# A minibinder against a Lonsdalea britannica NAD-binding protein

The target was an NAD-binding protein from Lonsdalea britannica.

Target sequence: MPPLLSFLSNGYAVMDSNQAAQAMKVINNYCEAVHLLVAAESILLAEKSGISQAALQKALPLGRGRSTYMEVMLNRYLHPTDQVSVPLAIRIKDLDLAHALFQERAIHSAFFDRVQRIYLNTAEALRPPQDQTACFAYLSQQSQQQEPEAEKWW

Starting binder sequence: HLSIEEQEELAIALAEDMEKILKDAQEHSENHSRPSLLMMEELYLYGKQLVSQFKEDPSLVDVNDAIEAYEVFIDYFNQ

Predicted structure:
């Protein structure tokens, strides 16, 4: 095999077609949405476990469970703002595109279905405008409804 | 490549177009789903925020974010 493309630069070797480039963007944006959601649940879990904001700020970014979008969610949690960085509507569009790609490739994912439902429920439960990190507010709201006996999450 | 002033003018024009379309869609809400109207409102409000941020400090805003918001807004309008 000739090492024709021994490096990746602007995606020349990886992006031989517009379809491949589009699929990679859809896959990346799906990962971002998932990492945000995992971070939101993790922060809520830490909060309910009595872990302080100071402890979260110091410890969570140093663990092997860290991701770029965990740091995005954590920063929004520690420094709330009304400004939108990425609209929730864009994340929902990203998940619609991911859904279409799963269907086109005949991959069924119950995990994807649950992630998409949480983002849609977030949008329905909260008033515009909402940032991509709004899933934390939705999940926090739902956890308060579990006492007394609340409906199931799924 | 657009100058900073041209980028701001574009962001303003896109937000103004979304405002007109959103008002029309809300007045004829029977022609649109509630989820689509909700997403359109969110993207319009984001577009307005970007215009405000352009006026405050153009270095904080990427005009491509305004263009993407508009494109997604139009997609929801046409659903």
């Amino acid at each position: 095999m000739p090492p024709l493309l021994s490096f990746l630069s602007n995606g020349y070797a990886v992006m031989d077609s517009n379809q491949a480039a589009q699929a990679m963007k859809v896959i990346n944006n799906y990962c971002e949405a998932v990492h945000l959601l995992v971070a939101a649940e993790s922060i809520l879990l830490a909060e309910k476990s009595g872990i302080s904001q100071a402890a979260l700020q110091k410890a969570l970014p140093l663990g092997r469970g860290r991701s770029t979008y965990m740091e995005v969610m954590l920063n929004r949690y520690l420094h709330p703002t009304d400004q939108v960085s990425v609209p929730l509507a864009i994340r929902i569009k990203d998940l619609d595109l991911a859904h279409a790609l799963f269907q086109e490739r005949a991959i069924h994912s119950a995990f994807f279905d649950r992630v998409q439902r949480i983002y849609l429920n977030t949008a329905e439960a909260l008033r515009p405008p909402q940032d991509q990190t709004a899933c934390f507010a939705y999940l926090s709201q739902q956890s308060q409804q579990q006492e007394p006996e609340a409906e199931k999450w799924w | 490549h657009l100058s900073i002033e041209e980028q701001e003018e574009l962001a303003i024009a896109l937000a103004e177009d979304m405002e007109k379309i959103l008002k029309d869609a809300q007045e004829h809400s029977e022609n649109h789903s509630r989820p689509s109207l909700l997403m359109m409102e969110e993207l319009y409000l984001y577009g307005k925020q970007l215009v405000s941020q352009f006026k405050e400090d153009p270095s904080l805003v990427d005009v491509n974010d305004a263009i993407e918001a508009y494109e997604v807004f139009i997609d929801y309008f046409n659903q």

All structures and binding outcomes described here were predicted by computation, and none was measured in an experiment.

## The binder's second helix and a nearby loop

Round 1 made the change Glu42Asp in the binder's second helix, and it was expected to enhance affinity. Glu42 had rested against the target's Leu88, Ala89 and Gln130, with a hydrogen bond to the backbone of Gln130. Asp42, shorter by a methylene group, kept that bond, added others to the backbone of the target's Leu88 and Ala89, and lay against its Ala89 and Pro128.

The target's Leu88 and Ala89 sat at the start of a helix, where backbone NH groups often lack partners, so the shorter carboxylate probably fitted as a cap. Elsewhere, binder Leu38 reached target Glu124, binder Met39 reached target Ala123, and binder Tyr76 gained a hydrogen bond to the backbone of target Ala89. This variant became the template, the design on which further changes were made.

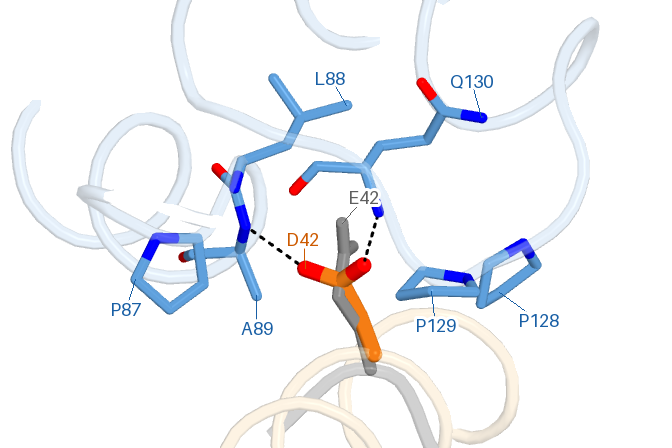
Glu42Asp, with the old side chain in gray, the new one in orange, and target residues including Leu88, Ala89 and Gln130 in blue. Each close-up shows one of several predicted models, with close polar atoms joined by dashes; only those that persist from model to model count as bonds in the text.

In round 2, Gln53Glu, farther along the same helix, left predicted affinity about the same. Gln53 had formed a hydrogen bond with Gln83 in a target loop, whereas the glutamate only grazed it. The recently gained contacts of binder Met39 with target Ala123 and binder Tyr76 with target Ala89 also lapsed. The bond at this edge of the interface therefore seemed to contribute little, and the template kept Gln53.

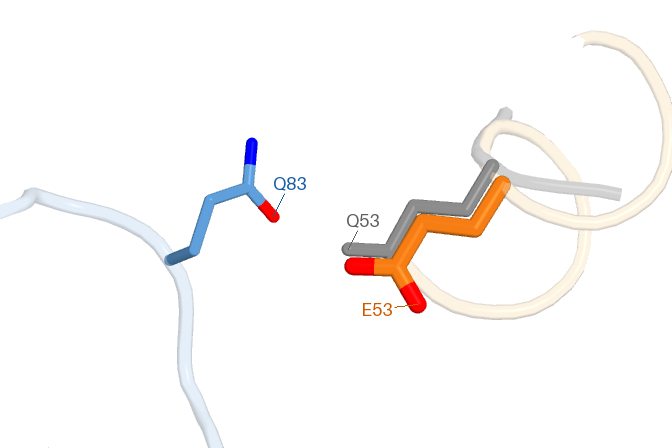
Gln53Glu beside the target's Gln83.

Round 3 introduced His28Asn in a binder loop, with no appreciable effect expected on affinity. Neither side chain made a lasting contact with the target, which plausibly explained why one polar residue served as well as the other. The change was not carried forward.

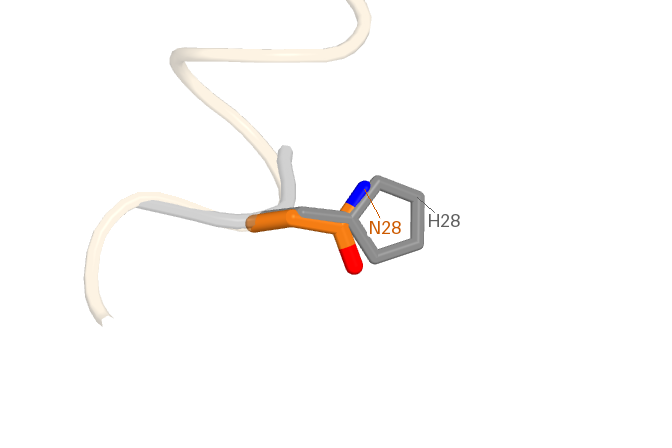
His28Asn, with no target residue near enough to be drawn.

Round 4 combined Leu43Gln and Leu45Glu in the second helix, a pair expected to reduce affinity sharply. In the template, Leu43 lay against the target's Pro87, Ala89 and Ile90, while Leu45 covered its Pro128 and Pro129. The variant could not be placed reliably on the target. Both patches were nonpolar and probably offered an amide or a carboxylate little in return for shedding water, although the separate cost of each change was unknown. Both leucines stayed.

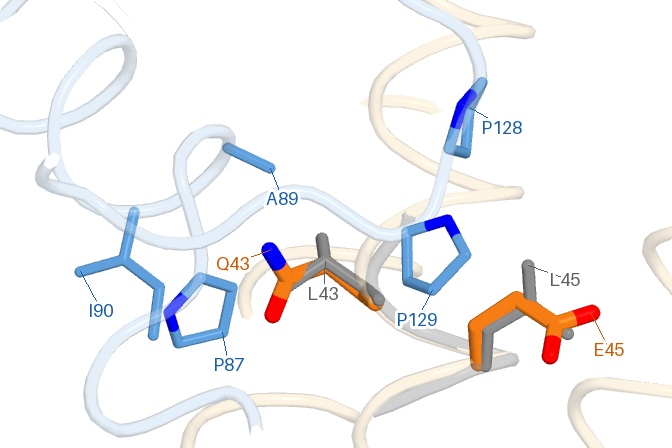
Leu43Gln and Leu45Glu laid onto the template's pose, with the target's Pro87, Ala89, Ile90, Pro128 and Pro129.

With Glu41Tyr in round 5, expected affinity was essentially unchanged. Glutamate and tyrosine both leaned on the target's Pro128, and the aromatic ring found no additional partner. Next door, binder Asp42 lost its hydrogen bond to the backbone of target Leu88. Position 41 appeared able to accommodate quite different side chains, and the template remained as it was.

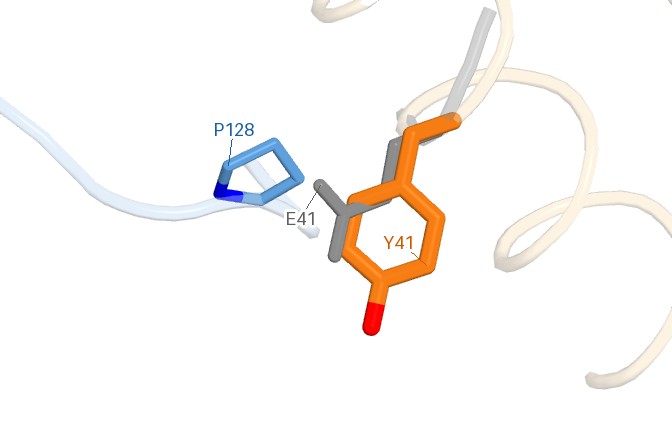
Glu41Tyr next to the target's Pro128.

Round 6 tested Tyr46Met, which was expected to reduce affinity greatly. Tyr46, on the second helix, had lain against Val84 and Pro87 of a target loop, and with methionine no dependable binding arrangement emerged. Aromatic rings often stack well on proline, so the site probably called for a broad, rigid face that a flexible hydrophobic chain could not supply. Tyr46 was retained.

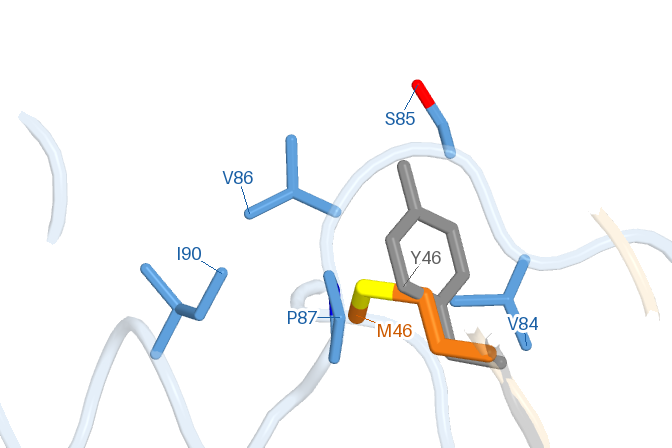
Tyr46Met superimposed on the template's pose, with target residues including Val84, Ser85 and Pro87.

Round 7 paired Leu43Pro with Val72Ile, on the third helix, and a large reduction in affinity was predicted. Leu43 had covered the target's Pro87, Ala89 and Ile90, and Val72 had touched its Lys93, but the variant's position on the target was uncertain. Proline within a helix removes a backbone hydrogen bond, and here it would also have offered less packing surface than leucine. That made it the likelier cause, though Val72Ile was never tested alone. Neither change was kept.

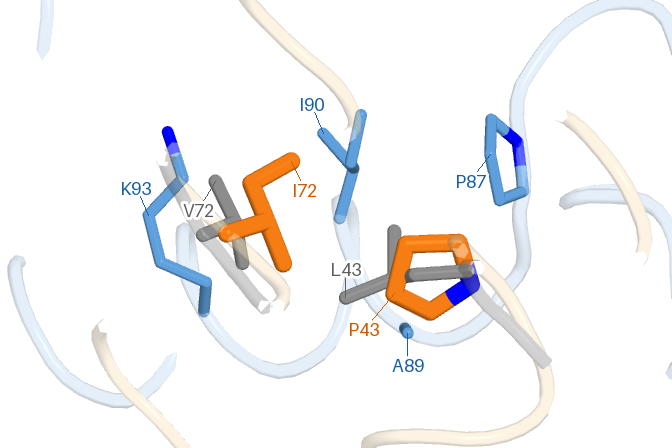
Leu43Pro and Val72Ile laid onto the template's pose, with the target's Pro87, Ala89, Ile90 and Lys93.

Tyr46Val and Gln53Met came together in round 8 and were expected to reduce affinity severely. The changes removed the ring that met the target's Val84 and Pro87 and the amide that bonded to its Gln83, and no trustworthy model of the complex resulted. Valine is short, branched and poorly suited to helices. The outcome agreed with the need for a ring inferred in round 6, without excluding a cost from Met53. The template was unaltered.

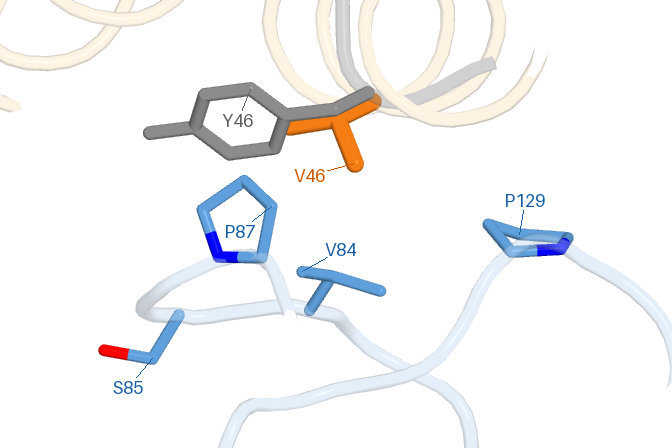
Tyr46Val with the target's Val84, Ser85, Pro87 and Pro129.

## The site between target Leu88 and Gln130

In round 9, Asp42Gln was expected to reduce affinity. Glutamine touched the target's Ala89, Pro128 and Pro129 and still bonded to the backbone of its Gln130, but it lacked aspartate's bonds to target Leu88 and Ala89. Binder Leu38 also parted from target Pro128, and binder Met39 from target Ala123. Like the original glutamate, glutamine seemed too long to cap the target helix, and Asp42 stayed.

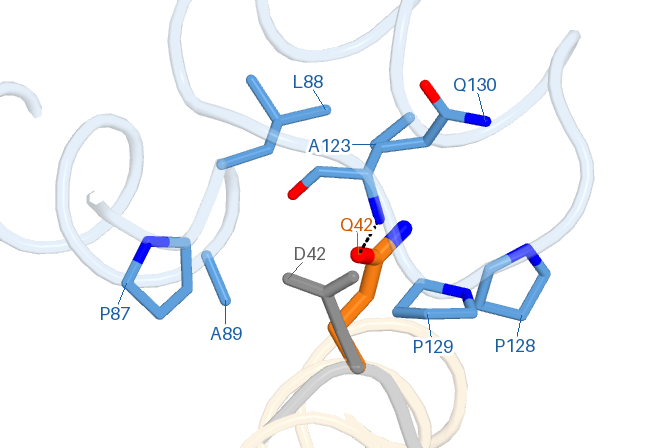
Asp42Gln among target residues including Leu88, Ala89, Pro128 and Gln130.

Round 10 joined Asp42Asn to Tyr76Phe, on the third helix, and predicted affinity held roughly level. Asparagine reproduced aspartate's hydrogen bonds to the backbone of the target's Leu88, Ala89 and Gln130, though not the contact with its Pro128. Phe76, having no hydroxyl, gave up tyrosine's bonds to the backbone of target Ala89 and Lys93 and settled against target Ile92 and Lys93. Binder Val72 also met target Ile90.

The preserved bonds suggested that length and hydrogen-bonding geometry mattered more than charge at position 42, although one change could have offset the other. The pair was not adopted.

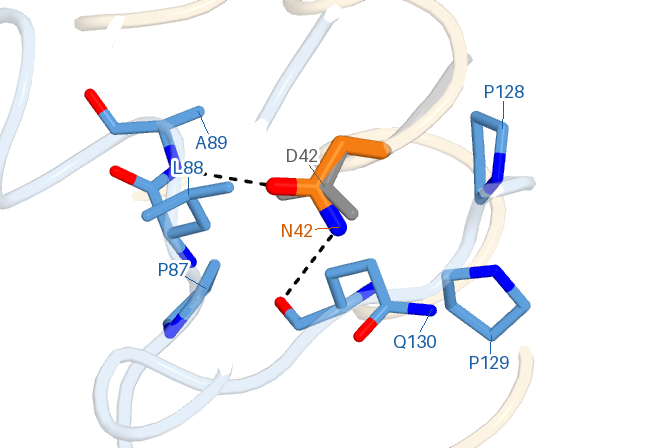
Asp42Asn with target residues including Leu88, Ala89 and Gln130.

Glu41Gln and Asp42Tyr, the changes of round 11, were expected to reduce affinity by a wide margin. Gln41 only brushed the target's Pro128, on which glutamate had rested. Tyr42 spread over the target's Leu88, Ala123, Pro128, Pro129 and Gln130 and bonded to the backbone of Ala123, a residue that binder Met39 no longer reached. Aspartate's backbone bonds were all gone, and the broader contact apparently did not replace them, though Gln41 may have shared in the loss. Both changes were discarded.

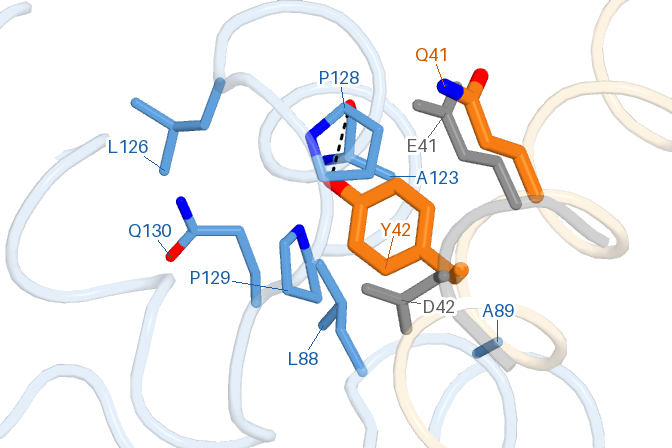
Asp42Tyr and Glu41Gln with target residues including Leu88, Ala123, Pro128 and Gln130.

Round 12 brought Leu38Arg and Asp42Leu, for which a steep reduction in affinity was expected. Arg38 exchanged leucine's contacts with the target's Glu124 and Pro128 for a hydrogen bond to the backbone of its Ala123. Leu42 lay among target Ala89, Pro128, Pro129 and Gln130, but its side chain could form no hydrogen bonds. Binder Glu41 and Leu45 both lost touch with target Pro128, while binder Tyr46 gained a bond to the backbone of target Ser85. The new polar contacts evidently did not make up for the losses, and the template stood.

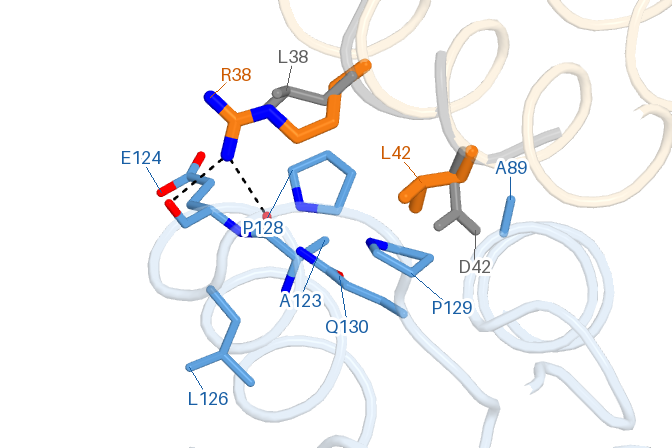
Asp42Leu and Leu38Arg with target residues including Ala89, Ala123, Glu124 and Pro128.

## The flanks at target Lys93 and Val84

Round 13 placed Glu68Phe and Val72Glu on the binder's third helix, and together they were expected to reduce affinity greatly. Glu68 had touched the target's Ile90 and formed a salt bridge with its Lys93, against which Val72 also rested. The variant had no well-defined placement on the target. Removing the salt bridge and putting a charge at a nonpolar contact were both plausible causes, and moving the acid one helical turn was apparently no substitute. Neither change entered the template.

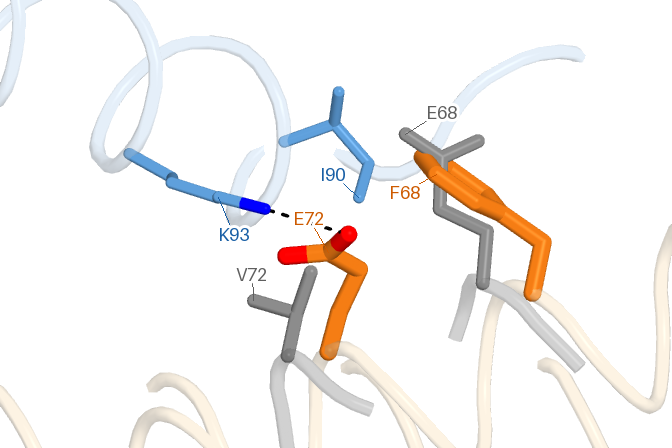
Val72Glu and Glu68Phe beside the target's Ile90 and Lys93.

In round 14, Gln49Glu and Glu68Gln strongly reduced predicted affinity. Gln49, on the second helix, had lain along the target's Gln83 and Val84 and bonded to the backbone of Val84, whereas Glu49 held no persistent contact. An amide can donate a hydrogen bond and a carboxylate cannot, and the nearby target Asp82 may also have repelled the new charge.

Gln68 still touched target Ile90 but lost the salt bridge to target Lys93, which paired with binder Asp75 instead. That replacement hinted that position 49 bore much of the cost, but the two effects were not separated. The template kept Gln49 and Glu68.

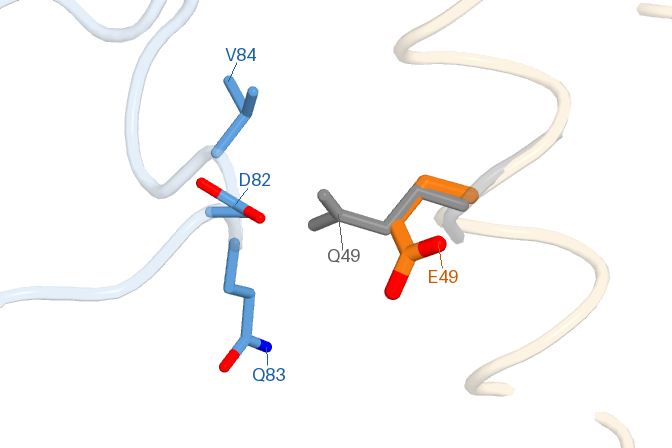
Gln49Glu with the target's Asp82, Gln83 and Val84.

## The target helices around Ala89 and Ala123

Round 15 tested Asp42Leu alone, and it was expected to reduce affinity sharply. Leucine contacted the target's Ala89, Pro128 and Gln130 without any of aspartate's backbone bonds. Binder Leu38 lost target Pro128, and binder Met39 lost target Ala123. Because leucine branches at the same point as aspartate, the result implied that this site needed polar atoms as well as a suitable shape. It also showed that the large predicted loss of round 12 did not require Arg38. Asp42 remained.

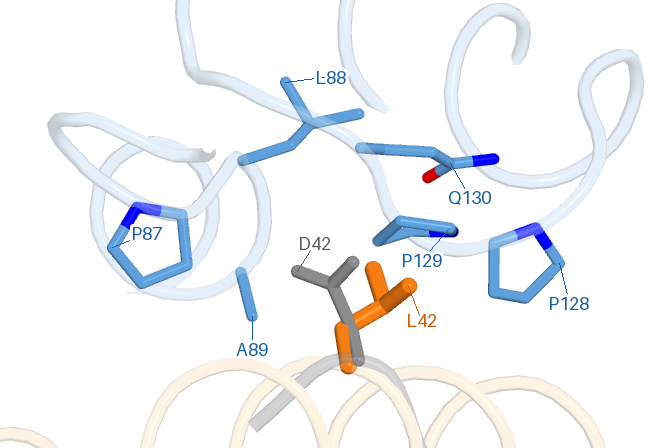
Asp42Leu among target residues including Leu88, Ala89, Pro128 and Gln130.

Round 16 combined Pro35Ile and Tyr76Phe, a pair expected to enhance affinity. Pro35, early in the second helix, had scarcely reached the target's Glu124, while Ile35 made a hydrophobic contact with its Leu120. As in round 10, Phe76 traded bonds to the backbone of target Ala89 and Lys93 for packing against target Ile92 and Lys93, and binder Val72 met target Ile90.

The gain probably came from extending the nonpolar contact across both target helices. The level outcome of round 10 pointed toward Ile35, but that variant had also carried Asn42, so neither change could be credited alone. Both were carried into the new template.

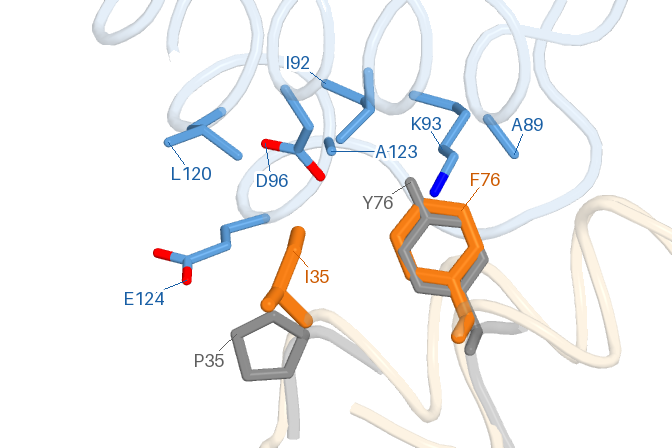
Tyr76Phe and Pro35Ile with target residues including Ile92, Lys93, Leu120 and Glu124.

Leu38Phe and Met39Phe followed in round 17 and were expected to reduce affinity greatly relative to that template. Phe38 kept leucine's contact with the target's Pro128, left its Glu124, and reached its Leu88, Ala123 and Arg127. Phe39 kept methionine's contacts with target Ala89, Ile92 and Ala123 and added Leu120. Meanwhile binder Ile35 lost target Leu120, and binder Phe76 lost target Ile92 and Lys93. One or both bulky rings may have propped the surfaces apart at their neighbors' expense. The changes were not kept.

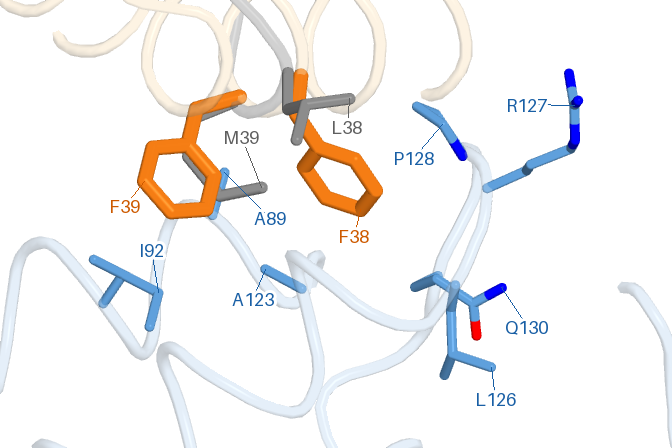
Leu38Phe and Met39Phe with target residues including Ala89, Ile92, Ala123, Arg127 and Pro128.

## The interface as a whole

The best design was the template from round 16, which carried Pro35Ile, Glu42Asp and Tyr76Phe. Together these changes were expected to enhance affinity greatly over the starting binder.

Final binder sequence: HLSIEEQEELAIALAEDMEKILKDAQEHSENHSRISLLMMEDLYLYGKQLVSQFKEDPSLVDVNDAIEAYEVFIDFFNQ

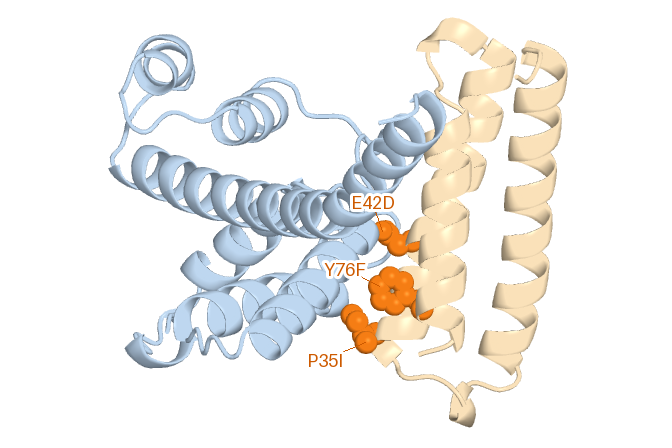
The final complex, with the target in pale blue, the binder in pale orange, and side chains that differ from the start as orange spheres.

The predictions favored a short, polar side chain at binder position 42, able to bond to the backbone of the target's Leu88, Ala89 and Gln130. Aspartate suited this site, and asparagine appeared acceptable alongside Phe76. The longer glutamate and glutamine did less well, and variants with leucine or tyrosine did much worse.

Around that anchor they favored closely fitted nonpolar surfaces: the ring of binder Tyr46 on target Val84 and Pro87 and, judging from paired changes, binder Leu43 on target Pro87, Ala89 and Ile90 and binder Leu45 on target Pro128 and Pro129. Binder Ile35 and Phe76 jointly extended this surface to target Leu120 and Ile92, with Leu38 and Met39 preferred to a pair of phenylalanines. On the flanks, paired changes supported keeping an amide at binder position 49 for the backbone of target Val84, and an acid at 68 and a small hydrophobic residue at 72 near target Ile90 and Lys93, although binder Asp75 supplied the salt bridge in the final model.

Binder positions 28, 41 and 53 tolerated the single changes tried. The predictions disfavored variants that put polar groups on the nonpolar patches, a proline in the middle of the second helix, a nonaromatic residue at position 46, or extra bulk at the center of the interface.